The target is the serine/threonine-protein kinase RsbW from Pseudonocardiaceae, or possibly one domain of it.

Target sequence: MTETQSEVSVEDEPRAPNNVEVRVAANLEQLSVLRAVAAHIAMREDFDLDAIADLKMAVDEVCSTLIMRATPGSTLTCRFQANGNDITVQATVLSDSDSTPSRESFGWRVLTTLTDTVNTWIAPASADPGGYLTHIELVKRRGSASG

Starting binder sequence: SVEEKLRILSILFRIIAALYYEAKELGYKTGDEEGFEKIKEILEKIYEALEPLRREYRRELRREERRRRR

Structure prediction before any mutation:
């Protein structure tokens, strides 16, 4: 029987279920939706205005980069996670390319300016032979703008 | 102070990012890829000119922080 009744019956009550997943068609017309979601999450988490603007622009660049590489007719998936101190955004598309977006591009430099970390990787798409899931992940910390 | 200089540079880099963002939007709406690429080149040159200064100020800040902890 459950001596752990209190702990287990809590059952990992959502302490801050701040995970949001957005799926849209992989086209540039959808960027306004993704920007709006990014802004909402950053405001809900009490990020300052500069950090909100930075996150909106970073999400736009991430998603437009992935859309340009996406297999026609595919889906862009963005996952937003808030953990009290930062927001993590992980975006994914299906692509025919087995290479990551260039880390040498000006757009990538813009991402590194606007965010605390940014990374990209690929994985084979098991359901789509010859296709790759291309990922970009960014982290934006709650601004200690003093630093 | 070096902290103030870094704050000014941070503002400038954000302005460059905002201009890049608007230029990309304009290029998309008008179909003028060549115009967007020209604006992007200009912004990239400005970024490249400022980046060594930011790197220098970050080194100076780290040295000052070490001195304060002694």
């Amino acid at each position: 029987m459950t001596e752990t009744q209190s702990e287990v019956s809590v059952e990992d009550e959502p302490r801050a279920p701040n995970n949001v997943e957005v799926r849209v068609a992989a086209n540039l017309e959808q960027l306004s939706v993704l920007r709006a979601v990014a802004a909402h999450i950053a405001m809900r988490e009490d990020f300052d205005l500069d950090a909100i603007a930075d996150l909106k622009m970073a999400v736009d660049e991430v998603c437009s980069t992935l859309i340009m590489r996406a297999t026609p007719g595919s889906t862009l998936t963005c996952r937003f996670q808030a953990n009290g101190n930062d927001i993590t955004v992980q975006a994914t598309v299906l692509s025919d390319s087995d290479s990551t977006p260039s880390r040498e591009s000006f757009g990538w430099r813009v991402l590194t300016t606007l965010t605390d970390t940014v990374n990209t990787w690929i994985a084979p798409a098991s359901a789509d032979p010859g296709g790759y899931l291309t990922h970009i992940e960014l982290v934006k910390r709650r601004g200690s703008a003093s630093g | 102070s070096v902290e103030e200089k870094l704050r000014i540079l941070s503002i400038l880099f954000r302005i460059i990012a905002a201009l890049y963002y608007e230029a990309k939007e304009l290029g998309y709406k008008t179909g003028d890829e060549e115009g967007f690429e020209k604006i992007k080149e200009i912004l990239e040159k400005i970024y490249e000119a400022l980046e060594p200064l930011r790197r220098e100020y970050r080194r100076e800040l780290r040295r000052e922080e070490r001195r304060r902890r002694r």

All structures here are computed, and the effect of each sequence change is inferred from those predictions rather than measured.

## Step 1: Position 40

How is the binder's Lys40Tyr variant predicted to bind compared with the template, for now the starting design?

More weakly, so the template stays. Lys40, in the binder's second helix, rests against the target's Phe106, whereas tyrosine only grazes it. Two aromatic rings can pair well, but here the flexible lysine chain seems to fit better.

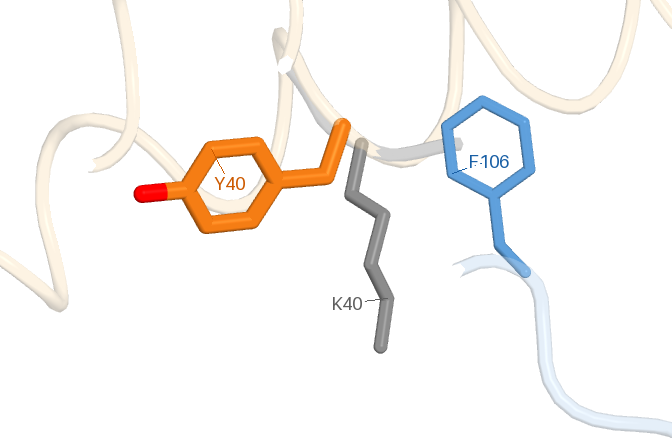
Lys40Tyr beside the target's Phe106, with the old side chain in gray, the new one in orange and target residues in blue. Throughout, dashed lines are the polar contacts of just the one model drawn; the description keeps to bonds found in a majority of the models.

## Step 2: Position 24

What does Lys24Arg do to the modelled interaction?

It loosens it, and lysine stays. From the binder's first helix, either side chain forms salt bridges with the target's Asp60 and Glu61 and a hydrogen bond to its Ser64. The contacts do not explain the loss, but preserving charge is evidently not enough.

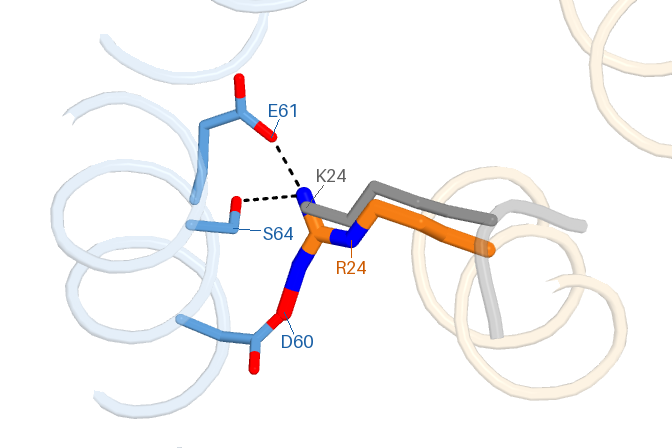
Lys24Arg with the target's Asp60, Glu61 and Ser64.

## Step 3: Positions 13 and 24

Is Phe13Tyr/Lys24Gln expected to hold onto the target as well as the template does?

No, less well, and the pair is dropped. Tyr13 makes fuller contact with the target's Thr113, but neutral Gln24 gives up both salt bridges and the hydrogen bond, merely brushing the target's Met68. The binder shifts, its Ala17 leaving the target's Leu114 and its Tyr20 leaving the target's Glu61. The missing charge is a plausible cause, though it is not tested alone.

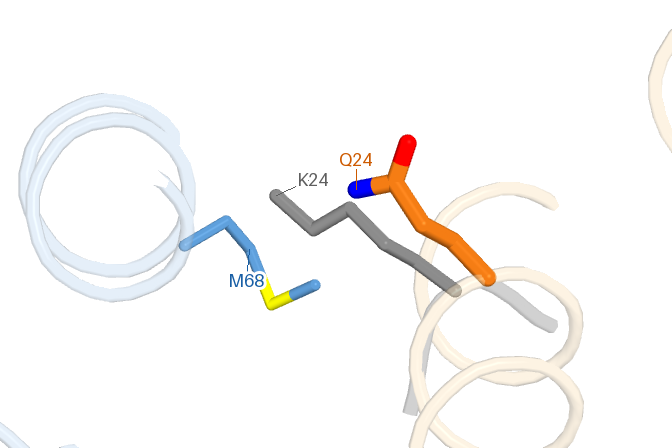
Lys24Gln near the target's Met68, with the old binder laid onto the new pose.

## Step 4: Positions 48 and 61

Would Glu48Asn/Leu61Arg be a predicted gain or loss for binding?

A gain, and this variant becomes the template. Both replacements lie in the second helix. Glu48 hardly reaches the target's Arg109, while the shorter Asn48 hydrogen-bonds to it. Arg61 lightly touches the target's terminal Gly147, where leucine had no lasting contact. The new hydrogen bond may help, but the two effects cannot be separated.

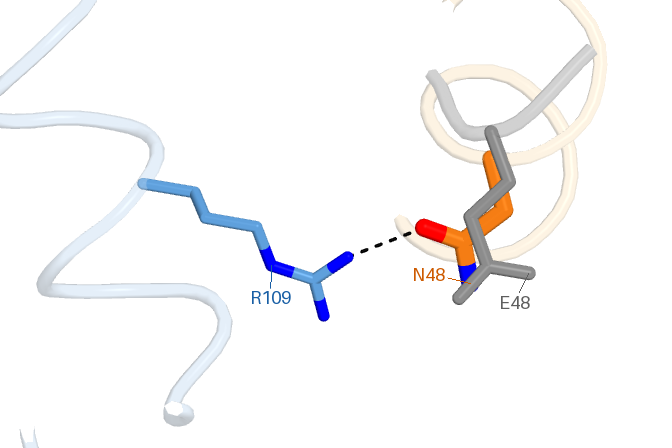
Glu48Asn beside the target's Arg109.

## Step 5: Position 28

How does Tyr28Arg compare with the template in predicted binding?

It binds more tightly in the model and becomes the template. Tyr28, in the first helix, lies against the target's Leu28 and Leu31. Arginine trades these contacts for a salt bridge with the target's Asp60, despite approaching its positive Arg35. The binder's Ala18 also meets the target's Met57, while Lys24 loses its bond to the target's Ser64. A second positive charge at Asp60 seems worth these costs.

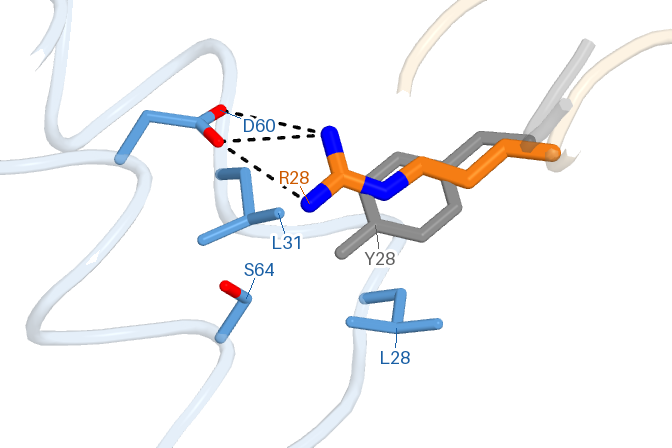
Tyr28Arg with the target's Leu28, Leu31, Asp60 and Ser64.

## Step 6: Position 20

What does Tyr20Phe do to the computed interaction?

Nothing notable, and the template keeps tyrosine. Removing the hydroxyl costs a hydrogen bond to the target's Glu61, but the ring still nestles against that residue and the target's Phe106, Gly107 and Val110. The ring appears to do most of the work.

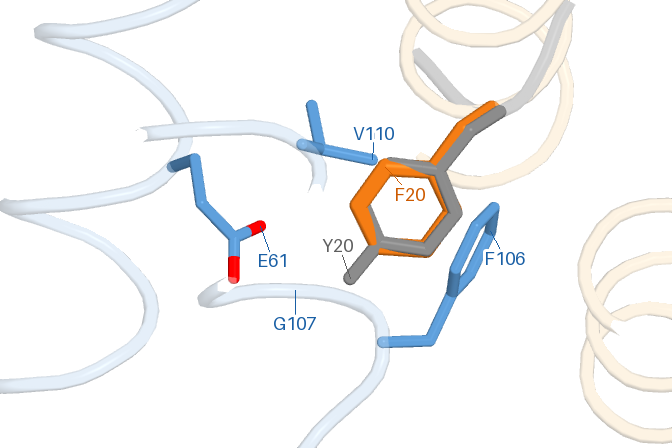
Tyr20Phe among the target's Glu61, Phe106, Gly107 and Val110.

## Step 7: Positions 14, 17, 18 and 43

Does Arg14Ser/Ala17Glu/Ala18Leu/Leu43Arg still hold on as well in the prediction?

No, far less well, and it is discarded. The model cannot place it reliably, so only the old contacts offer clues. Arg14 pairs with the target's Asp50 and Asp54, which serine cannot do by charge. Ala17, Ala18 and Leu43 meet the target's Leu114, Met57 and Phe106, respectively. Adding charge or bulk at these hydrophobic contacts could also do harm.

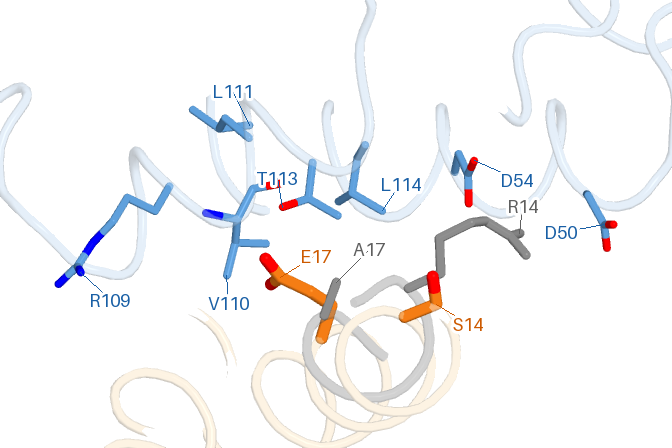
Arg14Ser and Ala17Glu, with the variant laid onto the earlier pose, near target residues including Asp50, Asp54 and Leu114.

## Step 8: Positions 10, 20, 28 and 40

Would Ser10Glu/Tyr20Thr/Arg28Glu/Lys40Tyr be a gain or a loss for modelled binding?

A large loss, so the template stays. Thr20 keeps only the target's Phe106 among the ring's partners. Glu28 reverses the charge that paired with the target's Asp60, and Glu10 loses serine's contact with the target's Ser146. Tyr40 does lie against Phe106 this time. The lost ring and salt bridge are likely contributors, though neither is isolated.

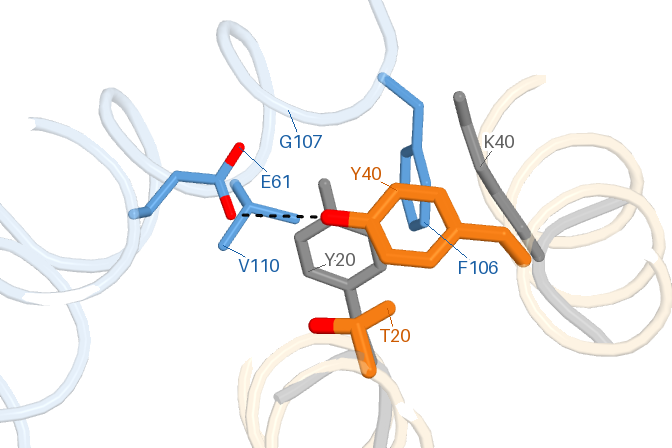
Tyr20Thr and Lys40Tyr with the target's Glu61, Phe106, Gly107 and Val110.

## Step 9: Positions 17 and 25

How is Ala17Gln/Glu25His expected to bind relative to the template?

Far more weakly, and neither replacement is kept. The binder adopts a different pose, with Gln17 hydrogen-bonding to the target's Glu61 instead of touching its Leu114. His25 meets the target's Met68, whereas Glu25 sat near its like-charged Asp60. Glutamine may be too large for the original site, and the new contacts do not compensate.

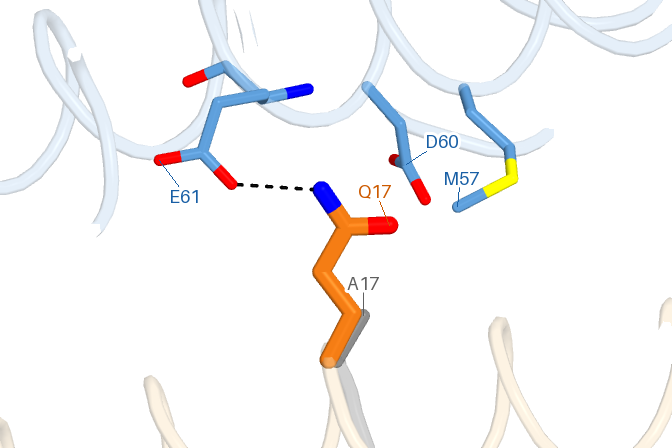
Ala17Gln near the target's Met57, Asp60 and Glu61, with the old binder laid onto the new pose.

## Step 10: Positions 10, 25, 47 and 70

What does Ser10Ala/Glu25Gln/Tyr47His/Arg70Leu do to the predicted interaction?

It tightens it, and all four replacements enter the template. Gln25 removes a negative charge near the target's Asp60, plausibly easing repulsion. His47 retains tyrosine's contacts with the target's Phe106 and Arg109 but loses the hydrogen bond to its Thr113. Ala10 only skims the target's Ser146, and position 70 has no lasting contact either way. No single replacement can be credited.

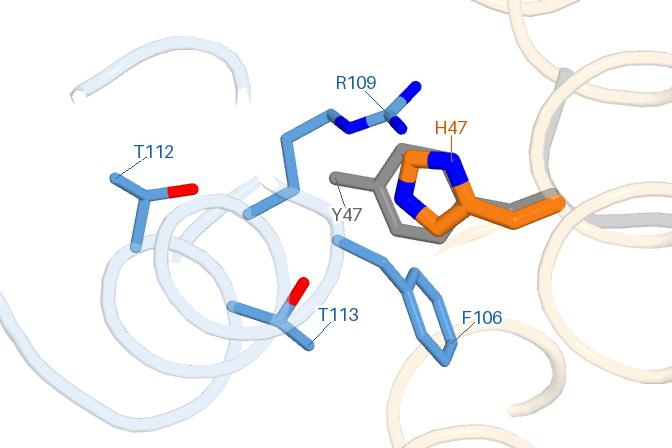
Tyr47His with the target's Phe106, Arg109, Thr112 and Thr113.

## Step 11: Positions 10, 18, 28 and 47

Is Ala10Asp/Ala18Trp/Arg28Ser/His47Asp predicted to hold on as well as the template?

No, far less well, and it is set aside. Asp47 gains a salt bridge with the target's Arg109, but Ser28 loses the one with its Asp60, and Asp10 makes no lasting contact. Trp18, for all its size, touches the target's Met57 less than alanine did. The binder's Ala17 also leaves the target's Leu114 and its Tyr21 loses a hydrogen bond to the target's Arg35, suggesting that the first helix is unseated.

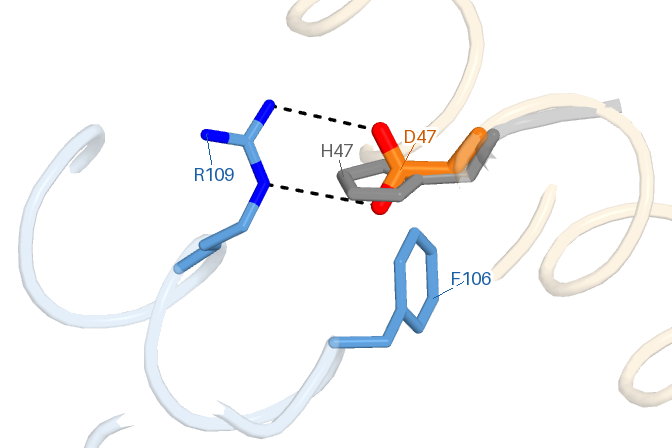
His47Asp by the target's Phe106 and Arg109, with the old binder laid onto the new pose.

## Step 12: Positions 47 and 48

Would His47Tyr/Asn48Ser be a computed gain or loss for binding?

Neither one, so the template stands. Tyr47 adds hydrogen bonds to the target's Thr113 and the backbone of its Arg109. Ser48 bonds to Arg109 as asparagine did, and the binder's Glu51 gains a salt bridge there. Extra polar contacts bring no net benefit, which hints that histidine was not the key to step 10.

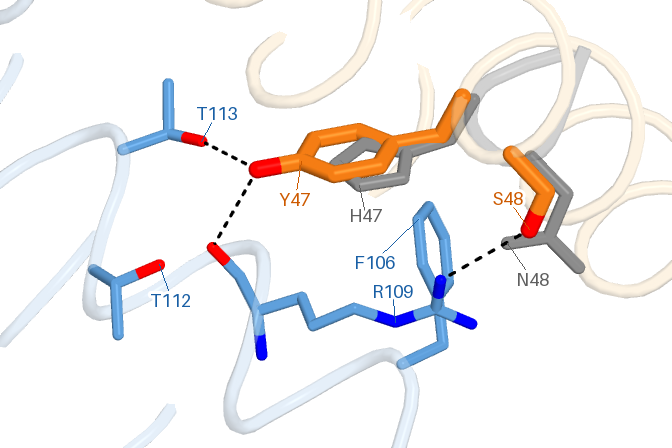
His47Tyr and Asn48Ser with the target's Phe106, Arg109, Thr112 and Thr113.

## Step 13: Position 20

How is Tyr20Phe predicted to bind on the present template?

About as the template does, and tyrosine remains. Phenylalanine lacks the hydrogen bond to the target's Glu61 and now also the contact with its Gly107, but still lies against its Glu61, Phe106 and Val110. As in step 6, the hydroxyl looks dispensable.

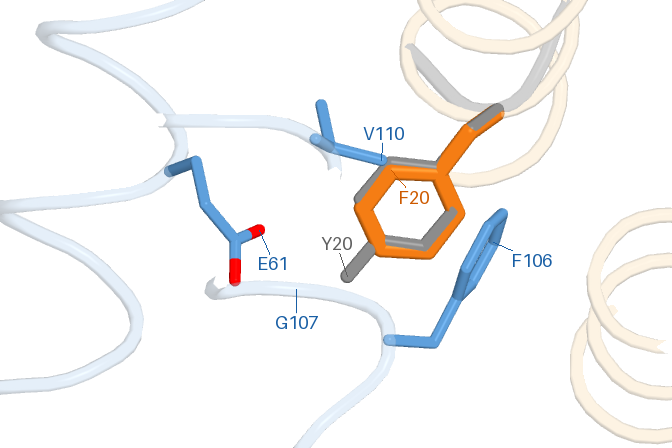
Tyr20Phe with the target's Glu61, Phe106, Gly107 and Val110.

## Step 14: Position 48

What does Asn48Asp do to the modelled interaction?

Little changes, and asparagine stays. The hydrogen bond to the target's Arg109 becomes a salt bridge. Together with the serine in step 12, this suggests that a short polar side chain suffices, charged or not.

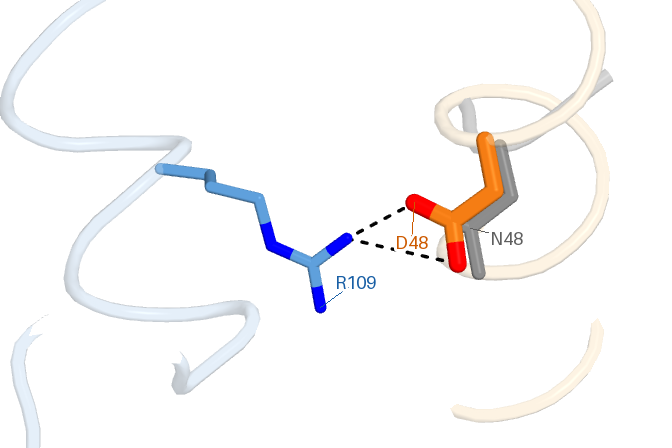
Asn48Asp beside the target's Arg109.

## Step 15: Positions 24, 28, 43 and 44

Is Lys24Arg/Arg28Ala/Leu43Asn/Glu44Ala expected to hold on as well as before?

No, far less well, and it is dropped. No dependable placement emerges. Ala28 cannot pair with the target's Asp60, nor Ala44 with its Arg109, and Asn43 puts a polar group where leucine met its Phe106. Lys24Arg was already unfavorable alone. Weakening both helices at once may explain the size of the loss.

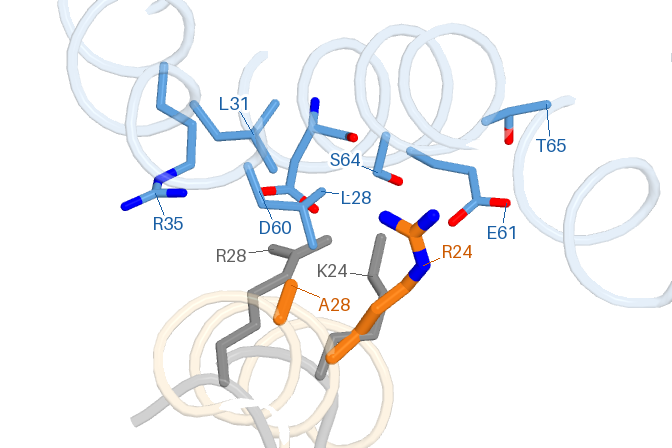
Arg28Ala and Lys24Arg, with the variant laid onto the earlier pose, near target residues including Arg35, Asp60 and Glu61.

## Step 16: Position 17

Would Ala17Leu be a gain or a loss for predicted binding?

A large loss, so alanine stays. Leucine touches the target's Val110 and Thr113 as well as its Leu114. However, the binder's Arg14 loses its close contact and backbone hydrogen bond with the target's Asp50, and its Ala18 leaves the target's Met57. The added bulk probably props the helix away, consistent with the large losses in variants carrying glutamate or glutamine here.

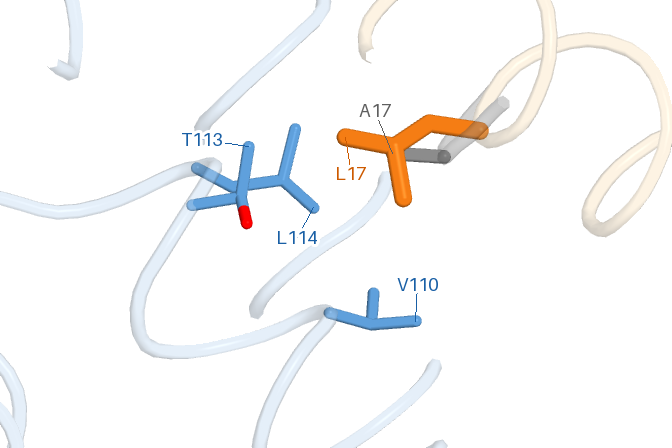
Ala17Leu against the target's Val110, Thr113 and Leu114.

## Step 17: Positions 13, 21, 47 and 54

How does Phe13Glu/Tyr21Ile/His47Tyr/Arg54Tyr compare with the template in computed binding?

It is predicted to bind far more weakly and is not kept. Tyr21 spans the target's Arg35, Met57 and Asp60, hydrogen-bonding to Arg35, while isoleucine retains only Met57. Glu13 gains a salt bridge with the target's Arg109, Tyr47 bonds to its Thr113, and binder position 54 stays clear of the interface. Losing Tyr21 is a reasonable suspect, though Glu13 could also contribute.

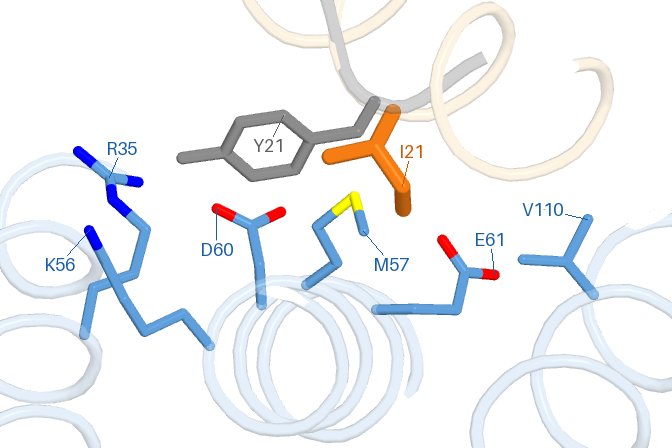
Tyr21Ile among target residues including Arg35, Met57 and Asp60.

## Step 18: Positions 11, 12, 37 and 45

What does Ile11Val/Leu12Ala/Glu37Gln/Lys45Glu do to the predicted interaction?

Nothing notable, and the template is unchanged. None of these binder positions makes lasting contact with the target before or after, which probably explains the tolerance.

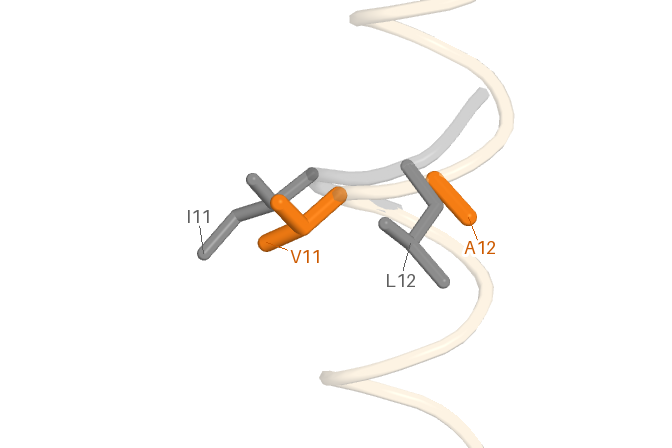
Ile11Val and Leu12Ala, with no target residue close enough to be drawn.

## What the predictions favor

The best design is the template from step 10, carrying Ser10Ala/Glu25Gln/Tyr28Arg/Tyr47His/Glu48Asn/Leu61Arg/Arg70Leu. It is predicted to bind far better than the starting design, with a confidently modelled interface.

Final sequence: SVEEKLRILAILFRIIAALYYEAKQLGRKTGDEEGFEKIKEILEKIHNALEPLRREYRRERRREERRRRL

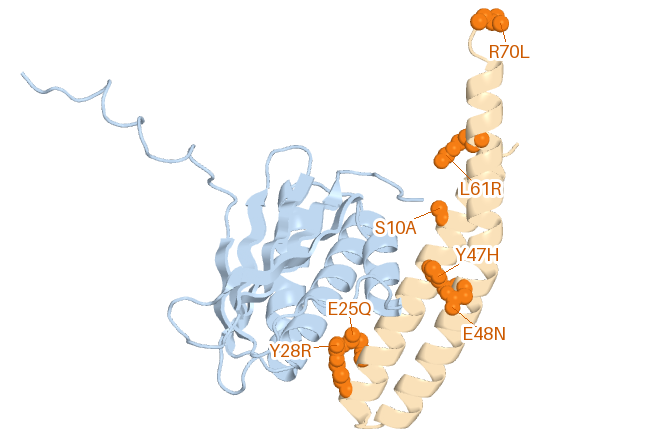
The final complex, with the target in pale blue, the binder in pale orange and side chains that differ from the start as orange spheres.

On the binder's first helix, the predictions favor positive charges facing the target's acidic residues: Arg14 at Asp50 and Asp54, Lys24 at Asp60 and Glu61, and Arg28 at Asp60. Binder position 20 suits either tyrosine or phenylalanine, and position 17 favors a small alanine against the target's Leu114. Ala18 and Tyr21, both on the target's Met57, look worth keeping, as does a neutral position 25, though these were changed only in groups.

On the second helix, the favored design surrounds the target's Phe106 with Lys40, Leu43, Glu44 and a histidine or tyrosine at 47. Glu44 and a short polar side chain at 48 engage the target's Arg109.

The predictions argue against enlarging binder position 17, substituting arginine at 24 or tyrosine at 40, and removing the first helix's interface charges or rings. Above all, they disfavor gaining a local contact at the expense of how the whole helix sits on the target.